Changing a minibinder against a Pseudomonas phage tail protein

A phenylalanine sits on a strand of this Pseudomonas phage tail protein, in a site that mixes hydrophobic side chains with acidic ones. A 77-residue minibinder was modelled against that site and altered one change at a time, each step being made on the running best and compared with it. All structures and effects were computed, with nothing measured in a laboratory.

Target sequence: MSEHTRGPLEFSSAGFGSKSGITVDEYFIRRPEDDVAVAADVIDPETGAPSESNARRLVACWNACQNIATDAIESGSLDLFQLQLDRMVLTQQRDELLSIARRWAAIDAQWHPDRYESEKAELLINTKAAIAKATA

Starting binder: SDEYREDLKGMVFNPVDTFAKLRVSPESIFRIVGRIVFRHIPDPADRRFLMEAAYARIDEHFPGVDRDELFALVGMN

Structure prediction before any mutation:
Amino acid sequence: MSEHTRGPLEFSSAGFGSKSGITVDEYFIRRPEDDVAVAADVIDPETGAPSESNARRLVACWNACQNIATDAIESGSLDLFQLQLDRMVLTQQRDELLSIARRWAAIDAQWHPDRYESEKAELLINTKAAIAKATA
Amino acid sequence: SDEYREDLKGMVFNPVDTFAKLRVSPESIFRIVGRIVFRHIPDPADRRFLMEAAYARIDEHFPGVDRDELFALVGMN
């Protein structure tokens, strides 16, 4: 499967007119590095007129998905809502594990073993629980 | 008038030159120009004049483009 054009792309407009006062705006999508159009003639199919809104949306969607394979998008295996939920869960798990790791580092700075055993036992329980959550 | 028609040529030459530099195909350029002309120019004779000028300008950028195929794309056989 051929690769899609990488982003980021840019939406652009060009104005054309005459001295008689006719003014026309056209919208296109270009690769800014070499100024080559990826898409031109962006219209609103309901009116047939040039559509800034459709051009802006195409670029925004292209750039948001530039690192996602086209067949993943087409197959419906990409679920942006579920991906956002998964990211939230992963962030929470990362933060919990980071907090636990900081507590282990603080124990290493202590040299009073009779305090150390009780705190270590509690921390080990919390560590095992956090690992189980992150691997479920 | 000749002055009016010469003024209108900018309406087609500028988009042709712009989109040719952006490497848009001659077929797509002719469709874009056709939409502009049909939407903004009511007189059929002025429309034909402008589309002939657009074709000539496209041919400068893309020598050998098939005139009859382009005009068929916009319904001006």

At the start, the binder's first helix ran from target K19 and S20, past F16, to F28. Its second helix faced target V24, E26 and D41.

The first step, D7E in the first helix, was predicted to weaken binding greatly. The aspartate had rested against target S18 and K19 and hydrogen-bonded to the backbone of K19 and S20. With glutamate, the binder could not be placed reliably, suggesting that those bonds need the shorter side chain.

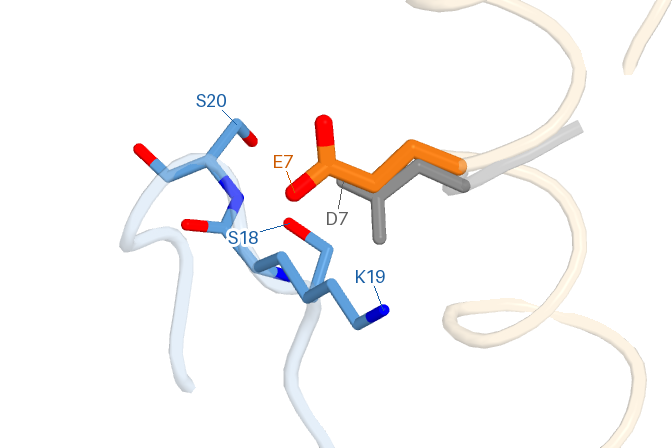
D7E beside target S18, K19 and S20, with the old side chain gray, the new one orange and target residues blue. These views use one predicted model apiece and draw its polar contacts as dashes; a bond that most other predictions lack is treated as absent in the text.

With N14D, further along that helix, computed binding went up, and this design became the running best. Both side chains lay against target F16. Binder D7 lost its packing against target S18 and its bond to S20, and binder M11 left target I22, so the contacts do not explain the gain.

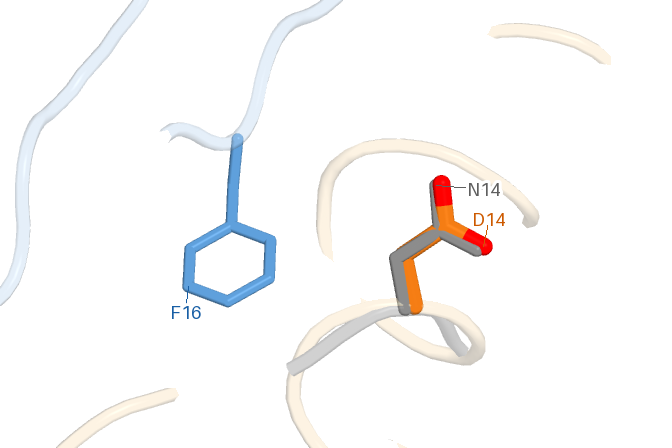
N14D beside target F16.

L22R, at the end of the first helix, left computed binding about the same and was not kept. Arginine preserved the contacts with target F28 and D35 and the backbone hydrogen bond to A37, while adding a salt bridge to D35. Such ion pairs may bring little when water competes for the charges.

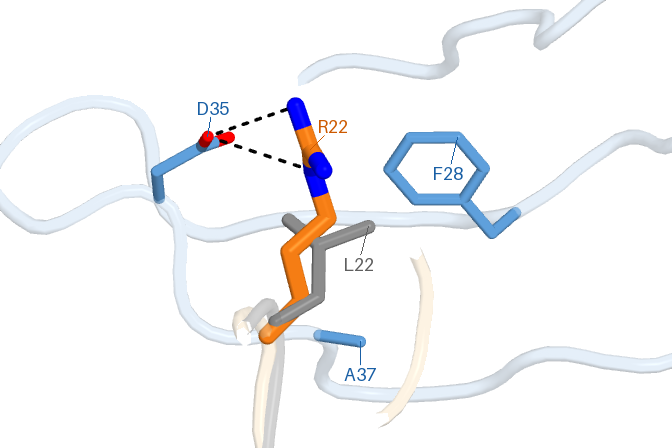
L22R with target F28, D35 and A37.

F19L was predicted to destabilize the complex severely. The binder's ring had reached from the first helix to target F16, E26 and F28, and leucine gave no dependable arrangement. A smaller, nonaromatic side chain probably could not span that patch.

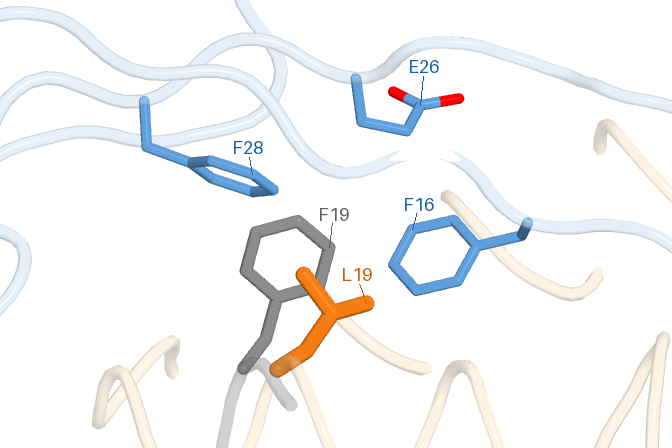
F19L with target F16, E26 and F28.

In the second helix, R35H sent computed binding far down. Arginine had formed salt bridges with target E26 and D41 and leaned on I43. Histidine, shorter and mostly uncharged, presumably could not serve these acids, and the binder's position became uncertain.

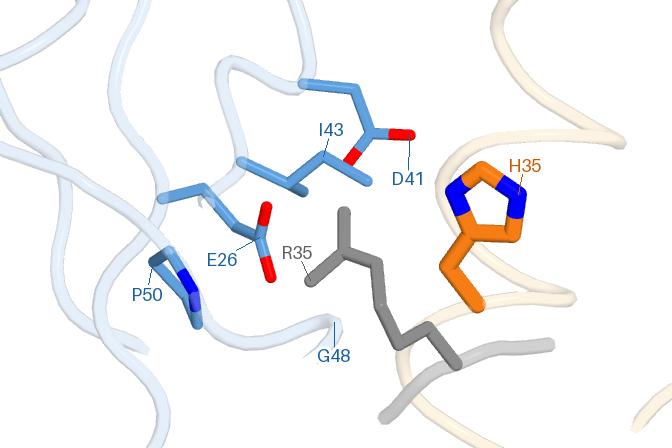
R35H near target E26, D41 and I43.

R31Q, a turn earlier, was predicted to weaken binding sharply. In the running best, this arginine paired with target D41. Neutral glutamine cannot form a salt bridge, which may be why no convincing complex emerged.

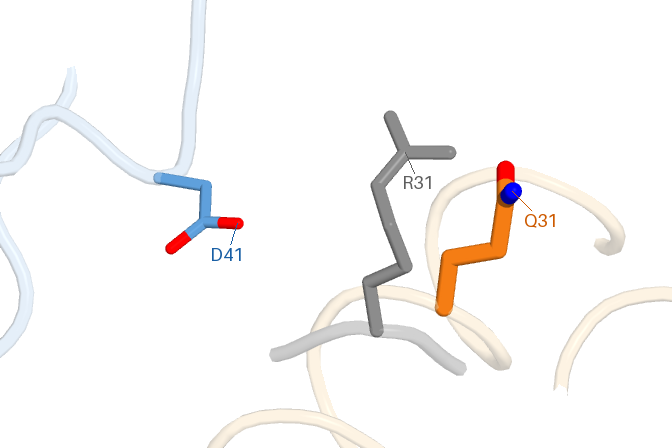
R31Q beside target D41.

Back in the first helix, F19I brought a large fall in computed binding. The ring's fit against target F16, E26 and F28 gave way to an unreliable model. Together with the leucine result, this suggested that hydrophobicity alone could not replace phenylalanine's size and flat face.

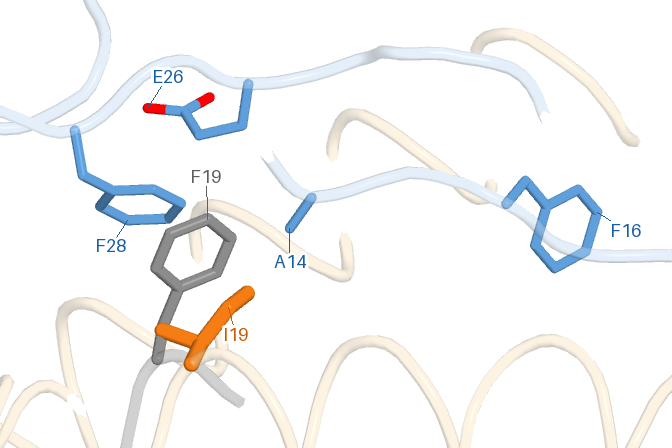
F19I among target A14, F16, E26 and F28.

Near the binder's amino terminus, E3R was predicted to destabilize the complex greatly. Glutamate had made a salt bridge with target K19, whereas the variant had no trustworthy placement. Reversing the charge may have turned attraction into repulsion.

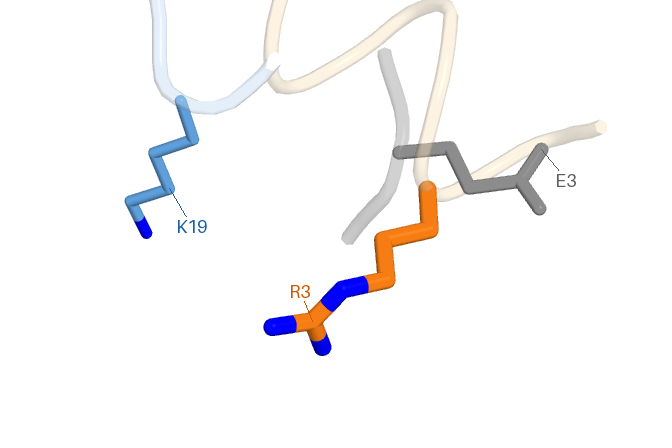
E3R beside target K19.

Computed binding went down with D14S, so the aspartate stayed. Serine still touched target F16, and binder M11 regained target I22, leaving no obvious cause in the contacts. Since aspartate outperformed both asparagine and serine, its negative charge may have mattered.

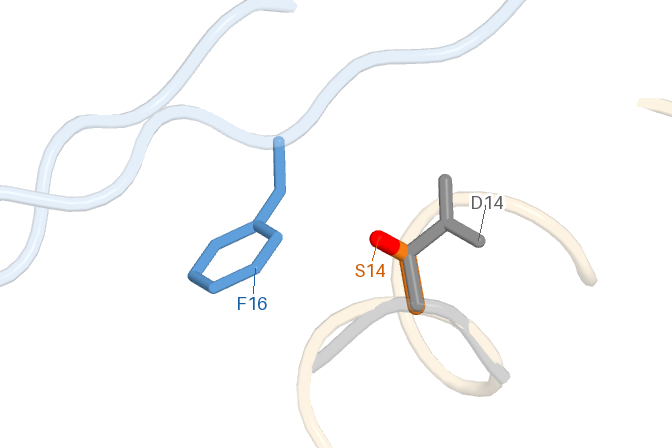
D14S beside target F16.

M11Q, in the middle of the first helix, was predicted to weaken binding by a wide margin. Methionine had lain against target S18 in the running best, and the variant could not be positioned with confidence. Glutamine has a similar length, so its polar tip was a plausible cause.

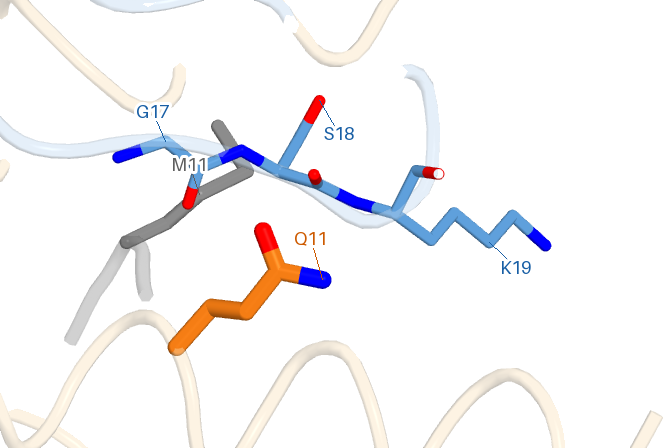
M11Q laid onto the earlier design's pose, near target G17, S18 and K19.

I32V lowered computed binding. From the second helix, valine met target E26 and D41 as isoleucine had, while binder M11 picked up target I22. The missing methyl group may have loosened the fit, although the contacts did not show this.

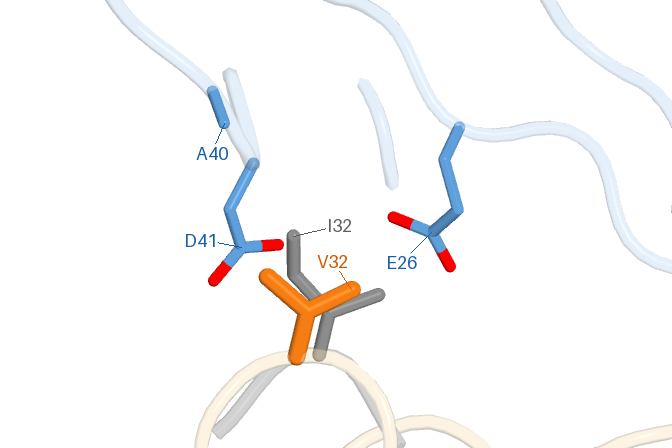
I32V with target E26, A40 and D41.

In the loop between those helices, V24L was predicted to destabilize the complex. Leucine kept valine's contact with target A40 and reached A37 too, but binder I32 lost target E26. The extra bulk may have nudged the second helix out of place.

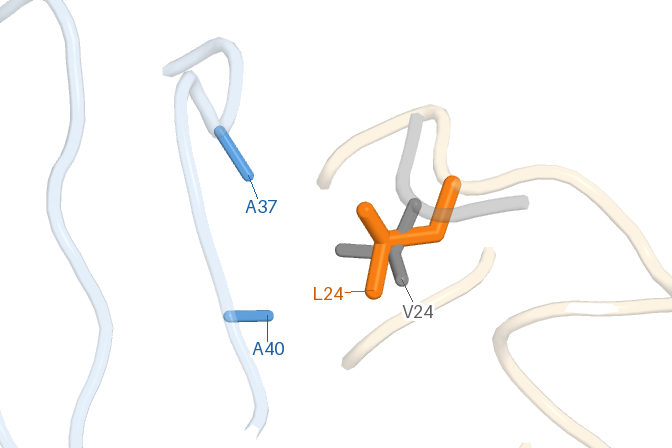
V24L beside target A37 and A40.

E3N made no real difference to computed binding and was set aside. The salt bridge to target K19 vanished, leaving asparagine without a steady partner. Meanwhile, binder D7 gained hydrogen bonds to target S18 and S20, and binder M11 reached target I22, perhaps compensating. This suggested that the earlier trouble with arginine came from what it introduced, more than from the lost bridge.

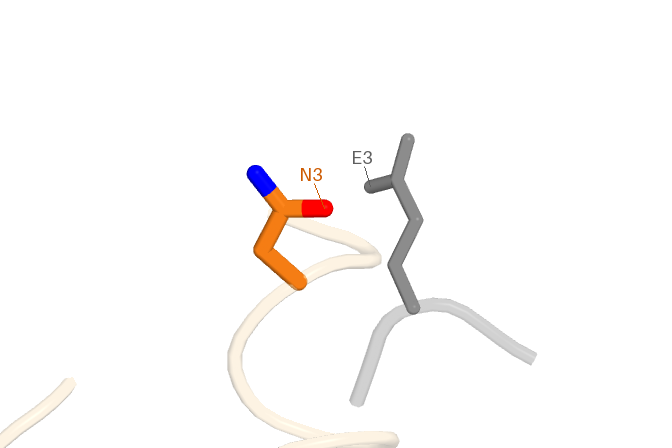
E3N with the old binder laid onto the new pose and no target residue close enough to draw.

P15N was predicted to strengthen binding, and it joined N14D in the running best. Asparagine, like proline, sat against target F16. Binder Y4 now touched target S20, and binder D7 recovered its contact with target S18 and its bond to the S20 backbone. Proline lacks the backbone hydrogen that helices use for bonding, so its removal may have let the first helix settle.

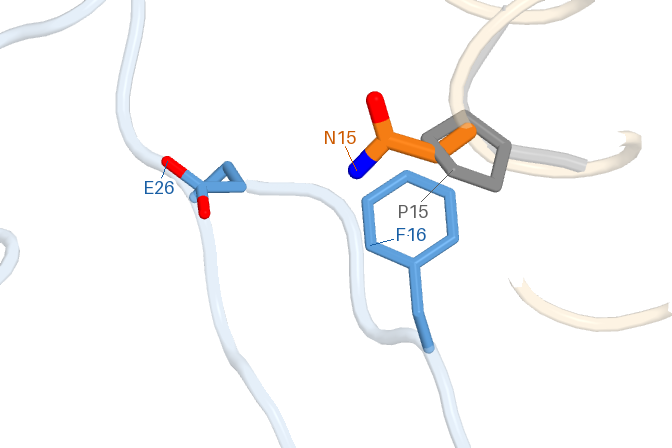
P15N near target F16 and E26.

With Y4N, computed binding dropped steeply. The tyrosine, early in the first helix, had covered target S20, and asparagine left the binder's placement in doubt. The large ring probably supplied a surface that a small amide could not.

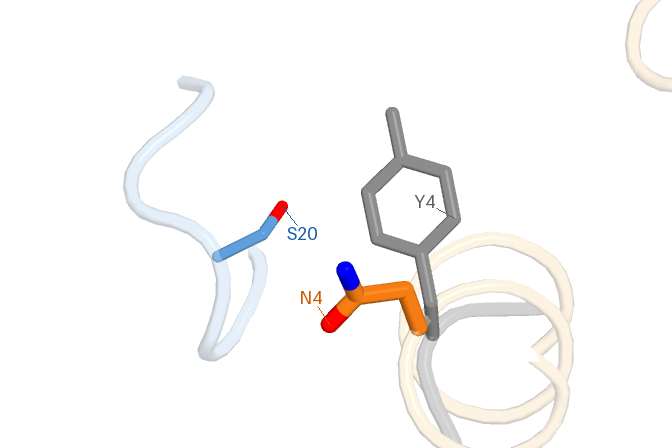
Y4N beside target S20.

N15I was predicted to stabilize the complex greatly and was carried forward. The partner remained target F16, although binder M11 lost touch with that ring and binder I32 with target E26. A branched hydrocarbon likely suited the aromatic surface better than a polar amide did, so the quality of a contact may outweigh losses elsewhere.

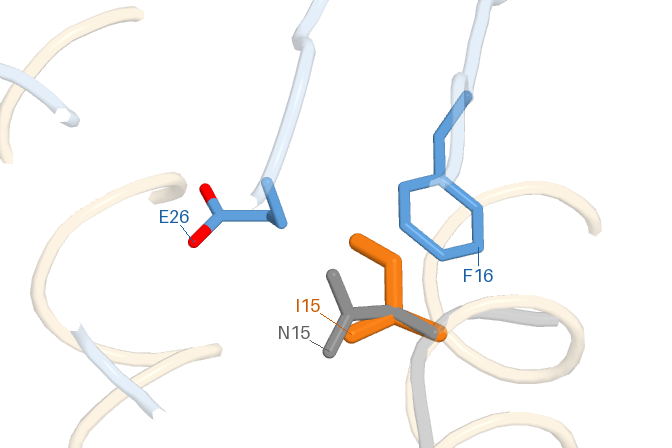
N15I near target F16 and E26.

I15M took computed binding far down. Methionine still met target F16, as binder M11 now did again, while binder R39 lost target A49. These shifts hardly explain so large a fall, but a flexible chain may have fitted the ring less snugly than compact isoleucine.

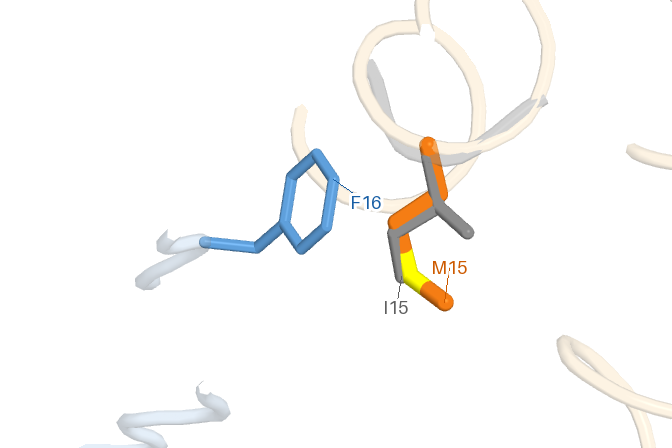
I15M beside target F16.

After R39L, in the second helix, computed binding was essentially unchanged, and the running best stood. Arginine had rested on target A49, whereas leucine found no lasting partner, so that contact apparently contributed little.

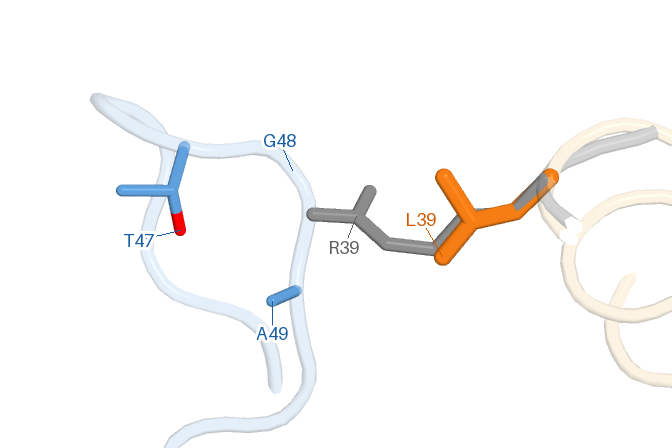
R39L near target T47, G48 and A49.

The best design overall came from the N15I step and differed from the start by N14D and P15I. It was predicted to bind far more strongly than the starting binder, through a confidently modelled interface.

Final binder: SDEYREDLKGMVFDIVDTFAKLRVSPESIFRIVGRIVFRHIPDPADRRFLMEAAYARIDEHFPGVDRDELFALVGMN

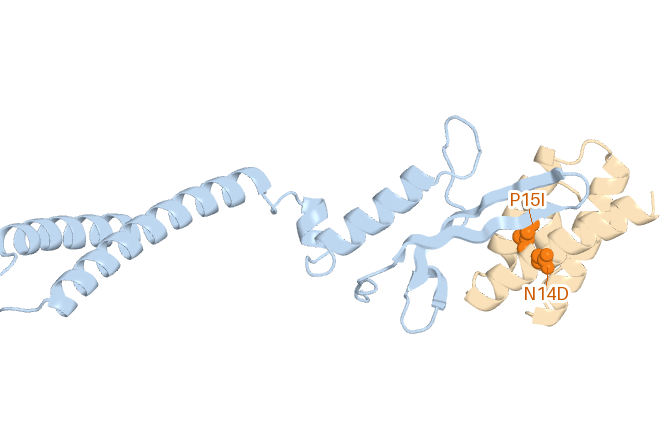
The whole final complex, with the target pale blue, the binder pale orange and side chains that differ from the start as orange spheres.

Against this target, the predictions favored a binder that surrounds target F16 with well-fitted side chains: isoleucine at binder position 15, aspartate at 14, and phenylalanine at 19, which also reached target E26 and F28. They favored arginines at binder positions 31 and 35 for the acidic patch of target E26 and D41, with isoleucine at 32 alongside. Along target G17 to S20, they preferred a binder with tyrosine at 4, a short acid at 7 and methionine at 11.

Binder positions 22 and 39 tolerated the changes tried, and position 3 accepted a neutral amide. The predictions argued against a positive charge at 3, an aliphatic replacement at 19, methionine or proline at 15, more bulk at 24, and giving up either arginine facing target D41.